Reading substitutions in a minibinder for Mycoplasma gluconeogenesis factor

The target is gluconeogenesis factor from Mycoplasma, possibly one domain of the full protein. Its site combines helical surfaces with neighboring loops, and a 68-residue minibinder meets it mainly through its own first and third helices.

Target sequence: MKKVVTIGGGTGLSTLLNGVKYIENIEISAIVTVTDNGGSTGVLRDHFDIPAVGDIRRVLGALSRHRTDLEEQMEYRFENTGTHFDGHALGNLIISANIANSKDFAEGIKKTSKMLNVQGEVLPISNAKTNLVTKYTDGTISFGETSLANPEKDVDKIWVEGGEATQDAIKAIENADYVILGMGSLYTSLISNLVFPGIREAFVKTKAKVIYIANAFTEYGETDDYKLSDHINAIEKHTRQGLISEVIFPEGTLSKKTLLRYEEEKQFLVKNDVEEMEIKIAPLLYVNKEGQVRHNKHLLKTAIEKVIV

Starting binder: MRRFLRFLMENVDQTPFSSREKDYLRRLADRAQDEYRRYENGESEYDDLLIALLRYFFAFIRIIKRNR

The predicted pose of the binder on its target:
Amino acid sequence: MKKVVTIGGGTGLSTLLNGVKYIENIEISAIVTVTDNGGSTGVLRDHFDIPAVGDIRRVLGALSRHRTDLEEQMEYRFENTGTHFDGHALGNLIISANIANSKDFAEGIKKTSKMLNVQGEVLPISNAKTNLVTKYTDGTISFGETSLANPEKDVDKIWVEGGEATQDAIKAIENADYVILGMGSLYTSLISNLVFPGIREAFVKTKAKVIYIANAFTEYGETDDYKLSDHINAIEKHTRQGLISEVIFPEGTLSKKTLLRYEEEKQFLVKNDVEEMEIKIAPLLYVNKEGQVRHNKHLLKTAIEKVIV
Amino acid sequence: MRRFLRFLMENVDQTPFSSREKDYLRRLADRAQDEYRRYENGESEYDDLLIALLRYFFAFIRIIKRNR
Repeated sequence: MKKVVTIGGGTGLSTLLNGVKYIENIEISAIVTVTDNGGSTGVLRDHFDIPAVGDIRRVLGALSRHRTDLEEQMEYRFENTGTHFDGHALGNLIISANIANSKDFAEGIKKTSKMLNVQGEVLPISNAKTNLVTKYTDGTISFGETSLANPEKDVDKIWVEGGEATQDAIKAIENADYVILGMGSLYTSLISNLVFPGIREAFVKTKAKVIYIANAFTEYGETDDYKLSDHINAIEKHTRQGLISEVIFPEGTLSKKTLLRYEEEKQFLVKNDVEEMEIKIAPLLYVNKEGQVRHNKHLLKTAIEKVIV
Repeated sequence: MRRFLRFLMENVDQTPFSSREKDYLRRLADRAQDEYRRYENGESEYDDLLIALLRYFFAFIRIIKRNR
């Protein structure tokens, strides 16, 4: 039984988990970011001080053993009811209730995981929201996740203030056989989790093989003009040199229409400029019904199995 | 938790539901509040509170679907 830790964010992490959960003889610990409500004025936040839980709901859903009525209802989204429930999935409200009846954020997630019969563990990086701090190469500093992206500046380093990593997240990394990094925004979804003092030390101690699943596209203001080497260098700068053992680099046939749509948002395919380490190029990309480029979960499973077996 | 349960009750008032539907949801919210008191007093288990919460939300959803 191999211990596999995943670290990433957004829909990318849930896609990864939907593939990885079917790999035999592994134990999964998914480390998730604590995010705010996506704004300072959400009614649930103002009334209950409840953080945004959408990413966590998606991760819990991905690891849930499916087909119960409860699990299906967790995805119901309230819209146009005229109430403060509007904009939330039922799952967000239930997770929030579990947190509200817990000593900390991690306990609330653990209760929800038990309720959903989750495969493996879902571990928050911290019990408290932390302040992300960004230093740019020109010496200027910004505060907060939403302020990091600046198309006129290049990130030099980031760190977090105001919180500690959970012991369960630290121990998961220290005891892992494999750590899978990605998918998600390089700085705000991935590196932001890696720079916690206890987490950084865990990466120094761990004997885990570290696998990076590369982003398909750059992100405007965050990783403008980044090649694969720039992504790898950023991760290792914030952890340790030589951390990443293997990279899974996504490819796919994308239409000119799709590429132009991404260019309108100033997002460009990441170029593979790395020859000095093992790069596993995999045909992972497809275009969903909304015209968005996504990773195929079945092909992700296959690519990862080749690396961890 | 007390603030979350109060929020459920207050949210009913903002709905466009009928008086009968609002009263039903208020009763379910009251039952959840009673169950929380029982839970705090060691007279029930957490699962009992969770069931009471789910009854409120499922009823809310059924009313939405009926009124659409």

All structures and binding changes here come from computer prediction, and none is measured. Every substitution is in the binder, and each design is compared with the working design, the best so far, which begins as the starting binder.

What does F60T do in the binder's third helix? Result: The design ranks worse. Phe60 lies against the target's loop residues Phe78 and Phe85, but with threonine the binder cannot be placed reliably. A small polar side chain probably cannot replace a ring among these aromatics, and Phe60 stays.

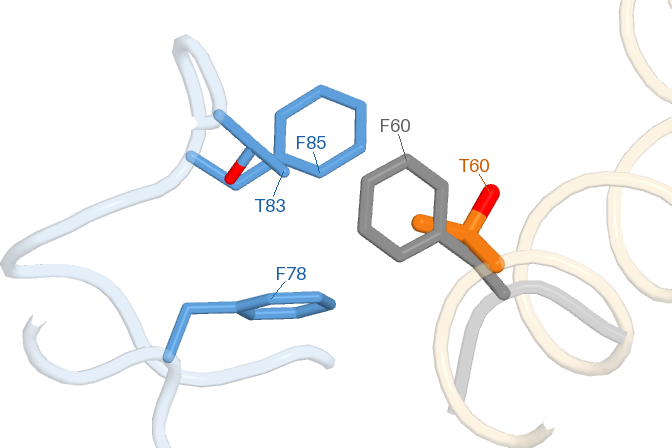
F60T near target Phe78, Thr83 and Phe85, with the old side chain in gray, the new one in orange and target residues in blue. In every panel, a dashed line is a polar contact in that particular model; the discussion ignores those that don't recur across predictions.

How does I61W, one position along, compare? Result: It ranks lower and is dropped. Ile61 rests against target Tyr76 and Phe78. The tryptophan version has no dependable bound structure, so crowding by the much larger side chain is only a guess.

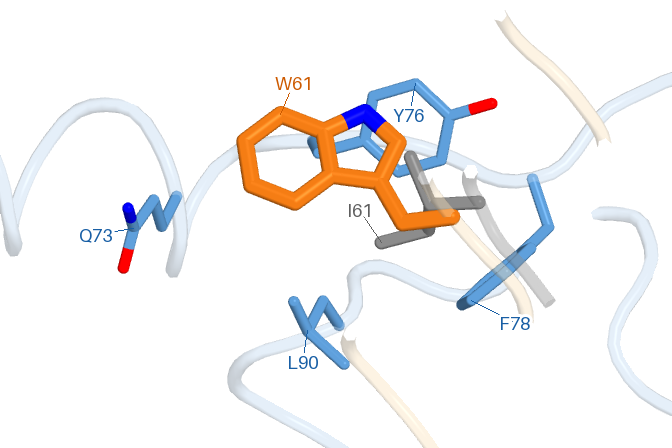
I61W with target Gln73, Tyr76, Phe78 and Leu90.

What happens with N11Y in the first helix? Result: The substitution is computed to be unfavorable. Asn11 touches target Thr83 and Phe85 and hydrogen bonds to Thr83 and the His84 backbone. With tyrosine the placement is uncertain, perhaps because a bulky ring cannot reproduce an amide's bonds to this loop. Asn11 remains.

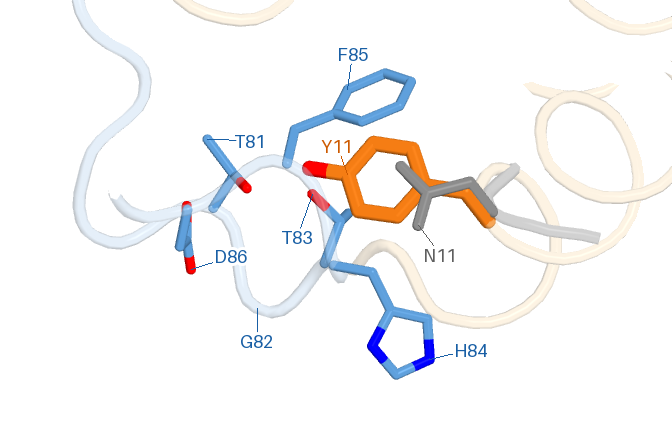
N11Y overlaid on the earlier design's pose, beside target Thr83, His84 and Phe85.

What about M1Y + F7V? Result: The pair ranks worse and is set aside. At the binder's tip, Met1 touches target Ala97 and Asn101 and forms a backbone hydrogen bond with Ala100. In the first helix, Phe7 lies among target Leu44, His47, Phe48, His84 and Phe85. Valine would fill less of that space, but no clear binding arrangement emerges, and neither substitution can be singled out.

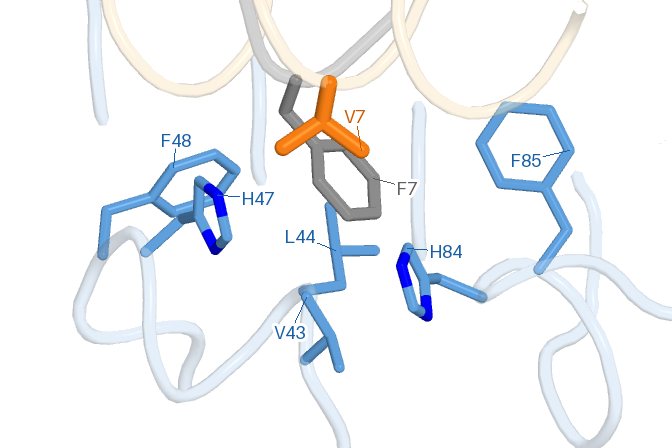
F7V with target Leu44, His47, Phe48, His84 and Phe85.

How does N11Q fare? Result: It ranks better and becomes the working design. Glutamine gives up asparagine's hydrogen bond to target Thr83, but keeps the one to the His84 backbone and now lies against His84 as well as Thr83 and Phe85. The extra methylene may let a neutral amide settle more comfortably along the loop.

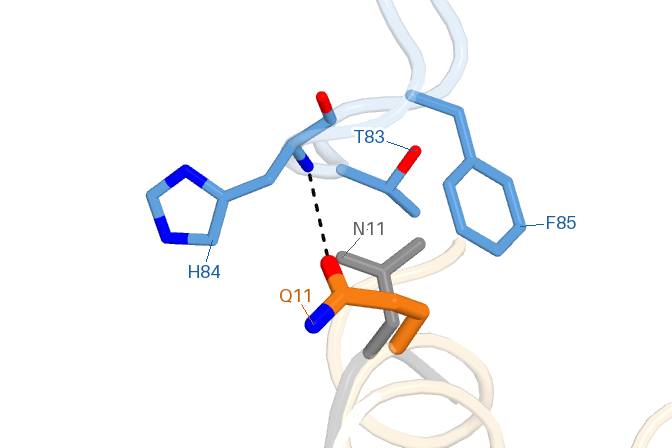
N11Q with target Thr83, His84 and Phe85.

What is the effect of Y46F in the third helix? Result: The design is expected to be a much weaker binder. Tyr46 hydrogen bonds to target Asn98 and touches Asn101 and Lys111. Phenylalanine lacks only the hydroxyl, yet the complex is no longer predicted with confidence. That suggests the hydroxyl helps locate the binder on this polar patch, and Tyr46 is kept.

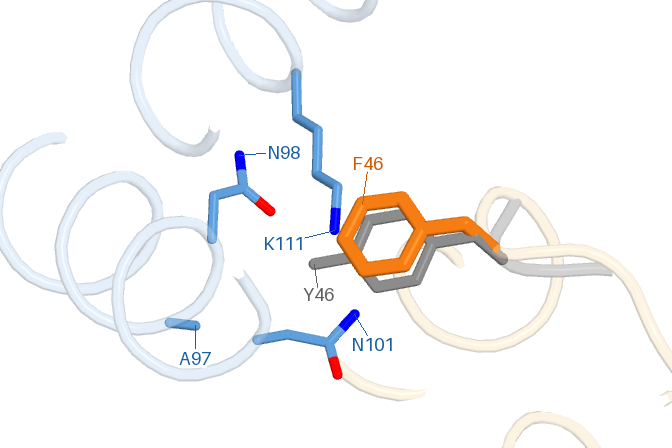
Y46F with target Ala97, Asn98, Asn101 and Lys111.

Where does F4L, in the first helix, rank? Result: It ranks far lower, so Phe4 stays. The ring sits against target Phe48 and Ala97, whereas leucine leaves the binder's position unresolved. Hydrophobicity alone seems insufficient here, and a flat ring may be needed to span the gap.

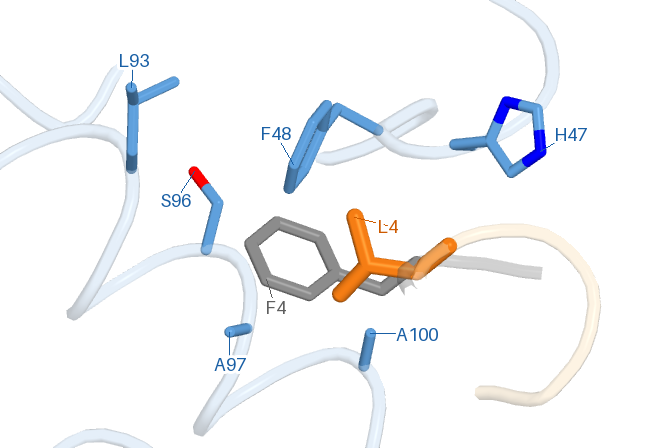
F4L with target Phe48, Leu93, Ser96 and Ala97.

What does Q11D change? Result: It is computed to be unfavorable and is not kept. Aspartate retains glutamine's contacts and even adds a hydrogen bond to target His84. Elsewhere, binder Met1 loses its backbone bond to Ala100, Phe7 parts from Phe85, and Gln14 from Thr83. The shorter, charged side chain may shift the helix, so an added hydrogen bond need not mean a better interface.

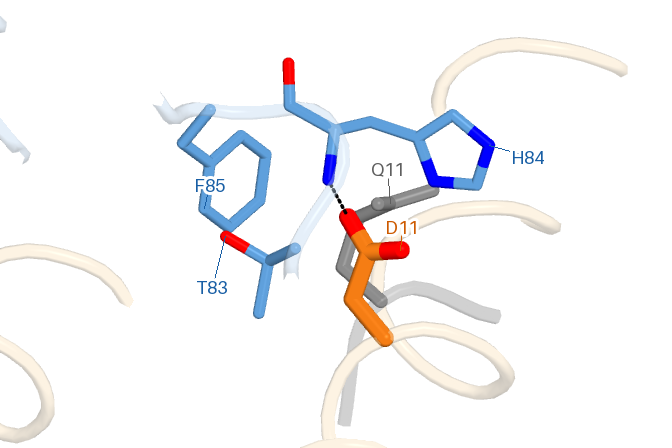
Q11D with target Thr83, His84 and Phe85.

How do F4V + F7Y behave together? Result: The design ranks far worse and is discarded. Binder Phe4 meets target Phe48 and Ala97, while Phe7 meets His47, Phe48, His84 and Phe85. The new design has no trustworthy placement. Losing the ring at position 4 fits the leucine outcome, but the tyrosine may also contribute.

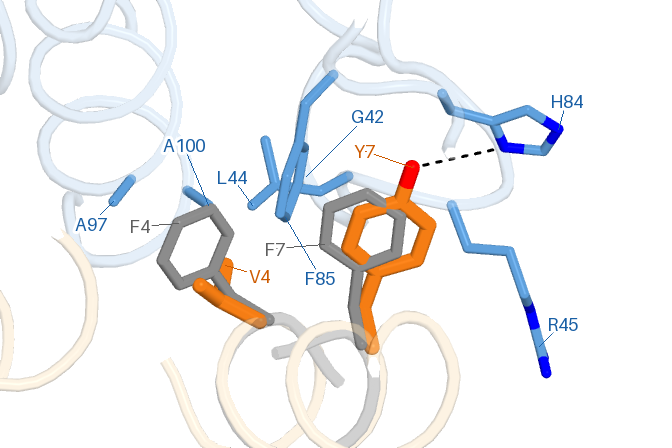
F4V + F7Y with target Leu44, His84, Phe85, Ala97 and Ala100.

And F4Y? Result: It ranks higher and is carried forward. Tyrosine preserves the contacts with target Phe48 and Ala97, adds Ser96, and hydrogen bonds to the Leu93 backbone, although binder Gln11 loses some contact with His84. The likely benefit is a ring that still fills the space while its hydroxyl reaches a polar partner.

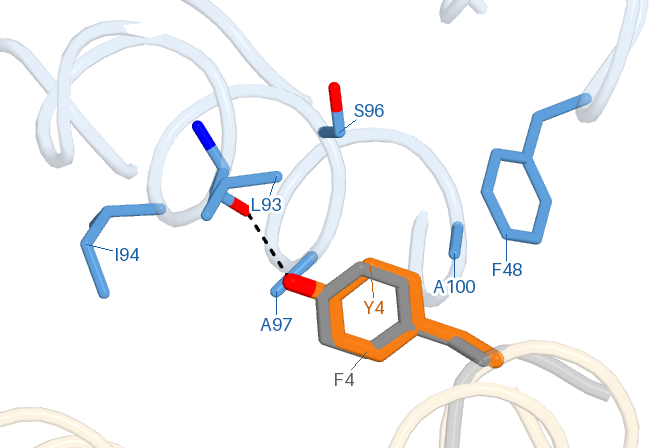
F4Y with target Phe48, Leu93, Ser96 and Ala97.

What follows from F60L? Result: It is expected to hurt binding greatly, and Phe60 is retained. Leucine still touches target Phe78 and Phe85 but loses Thr81, while binder Phe7 gains His47. These modest changes do not explain so large a drop. Taken with the threonine design, it suggests that this loop prefers a broad aromatic face.

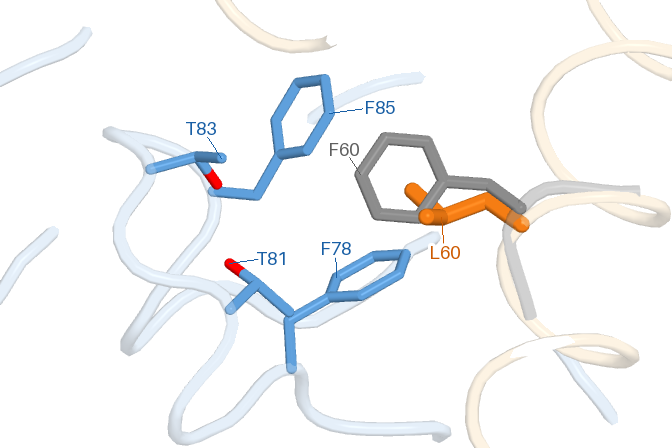
F60L with target Phe78, Thr81 and Phe85.

How does R3K + F7T, both in the first helix, compare? Result: The pair ranks lower and is left behind. Arg3 hydrogen bonds to the backbone of target His47, whereas lysine only touches that residue. Thr7 meets target Phe48 in place of the His84 and Phe85 that Phe7 touches. Among other shifts, binder Gln11 trades a hydrogen bond with His84 for simple contact, and Tyr46 loses some contact with Asn98. Either substitution could be responsible.

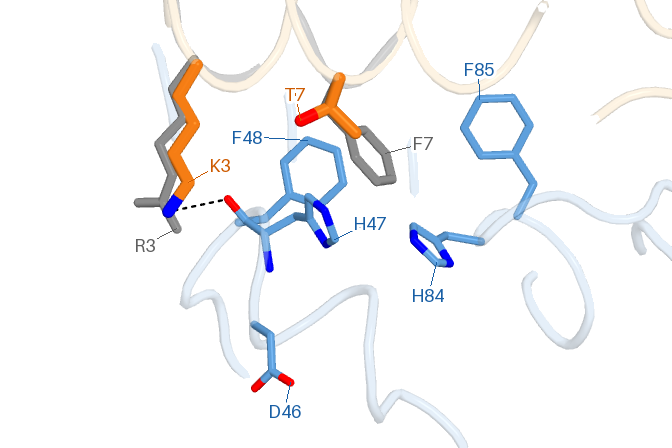
R3K + F7T with target His47, Phe48, His84 and Phe85.

What does L54A do in the third helix? Result: The design is expected to be a weaker binder, so Leu54 stays. Leucine reaches target Leu70 and Ile94, while alanine makes no consistent contact. Binder Phe58 exchanges Leu90 for Leu70, and Tyr46 loses some contact with Asn98. The small side chain probably leaves a hydrophobic gap that its neighbors cannot make up for.

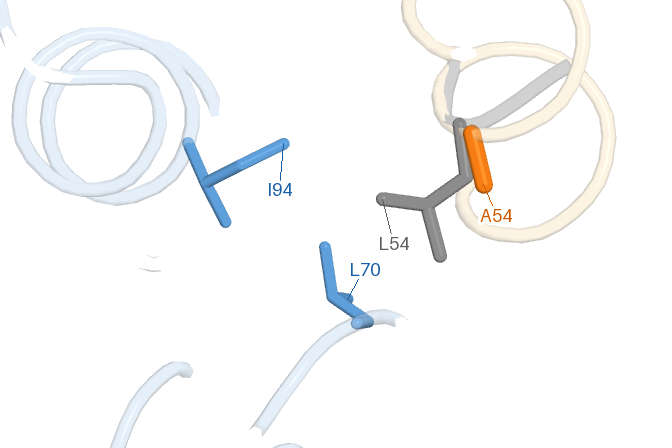
L54A with target Leu70 and Ile94.

How does Q14L, further along the first helix, rank? Result: It ranks better and joins the working design. Both side chains touch target Thr83, and binder Gln11 regains its close contact with His84. Leucine may suit threonine's methyl group or steady the helix, though the contacts alone do not settle the reason.

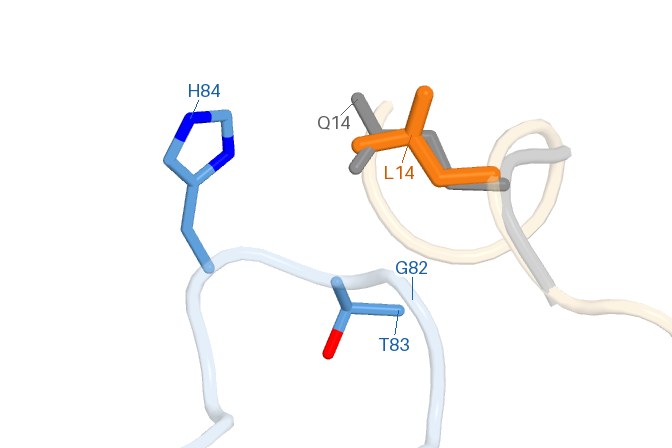
Q14L with target Gly82, Thr83 and His84.

What comes of F7Y + Q11A? Result: The combination is computed to be unfavorable and is dropped. Tyr7 forms hydrogen bonds with target His84 and its backbone and still touches Phe85, but loses phenylalanine's contacts with Leu44 and Phe48. Ala11 keeps Thr83 and Phe85 while giving up glutamine's bonds to His84. Moving those bonds to position 7 apparently does not compensate, though the two effects cannot be separated.

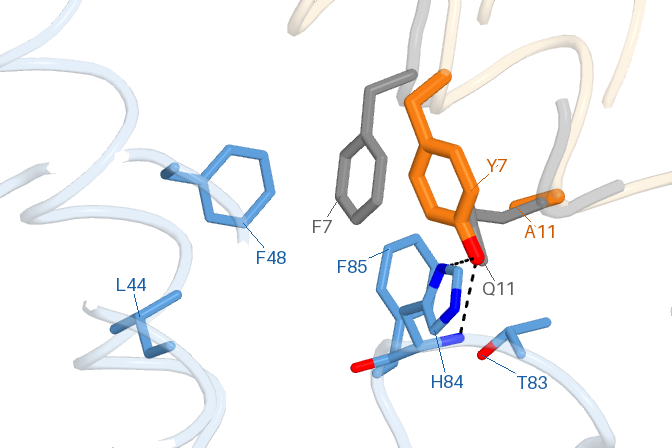
F7Y + Q11A with target Leu44, Phe48, Thr83, His84 and Phe85.

What about L50M + L53I in the third helix? Result: The pair is expected to help and is adopted. Met50 keeps leucine's contact with target Met115 and adds Asn98. Leu53 only grazes target Ala97, and Ile53 lightly brushes both Ala97 and Ile94. Binder Leu54 also gains Met115, while Arg3 loses its bond to the His47 backbone. A closer fit against the target's helices is plausible, but the credit belongs to the pair.

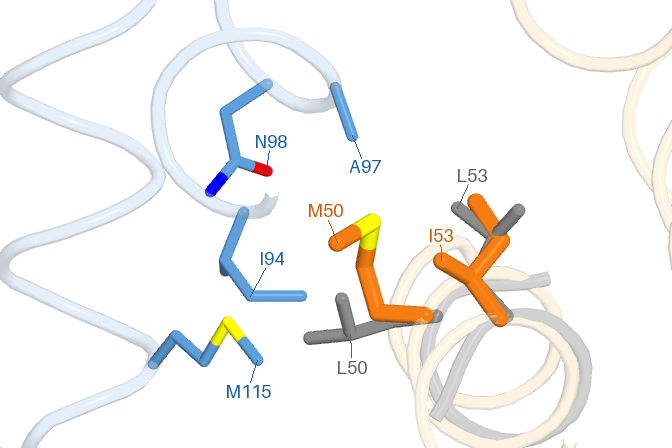
L50M + L53I with target Ile94, Ala97, Asn98 and Met115.

How does Y4E + F60Q fare? Result: It ranks far worse, leaving the working design unchanged. Binder Tyr4 contacts target Phe48, Ser96, Ala97 and Ala100 and bonds to the Leu93 backbone, while Phe60 covers Phe78, Thr81 and Phe85. With both rings replaced by flexible polar side chains, no convincing complex is predicted. This agrees with earlier designs at both positions, without showing which loss matters more.

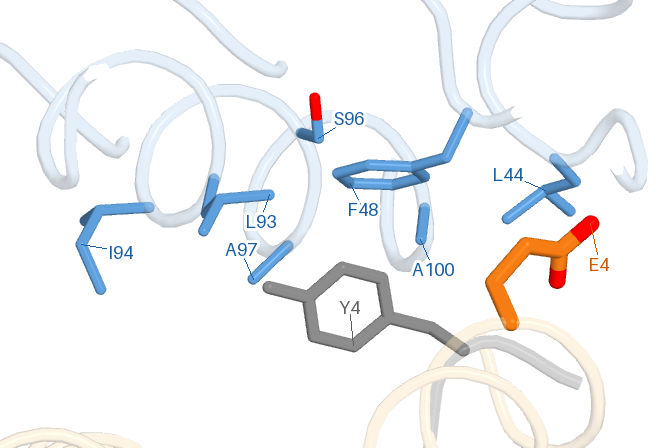
Y4E overlaid on the earlier design's pose, beside target Phe48, Leu93, Ser96, Ala97 and Ala100.

The best design overall carries F4Y + N11Q + Q14L + L50M + L53I. It ranks far better than the starting binder, and its interface is predicted with confidence.

Final binder: MRRYLRFLMEQVDLTPFSSREKDYLRRLADRAQDEYRRYENGESEYDDLMIAILRYFFAFIRIIKRNR

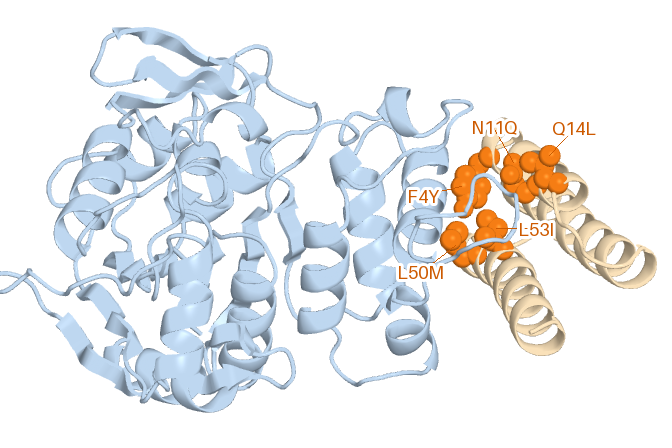
The whole final complex, with the target in pale blue, the binder in pale orange and the side chains that differ from the start as orange spheres.

For this target, the predictions favor aromatic and hydrophobic contact supported by well-placed hydrogen bonds. In the binder's first helix, they favor tyrosine at position 4, bridging target Phe48 and the Leu93 backbone. They also favor glutamine at 11 and leucine at 14, along the target loop from Thr83 to Phe85. Phenylalanine is the cautious choice at 7, although it is never changed alone.

In the third helix, the predictions favor tyrosine at 46 for target Asn98, methionine at 50 together with isoleucine at 53, leucine at 54 for target Leu70 and Ile94, and phenylalanine at 60 for target Phe78 and Phe85. Binder Phe57 and Phe58 also lie in the interface but are untested.

The predictions argue against removing the ring at 4 or 60, losing the hydroxyl at 46, shrinking 54 to alanine, enlarging 61 to tryptophan, and placing aspartate or tyrosine at 11.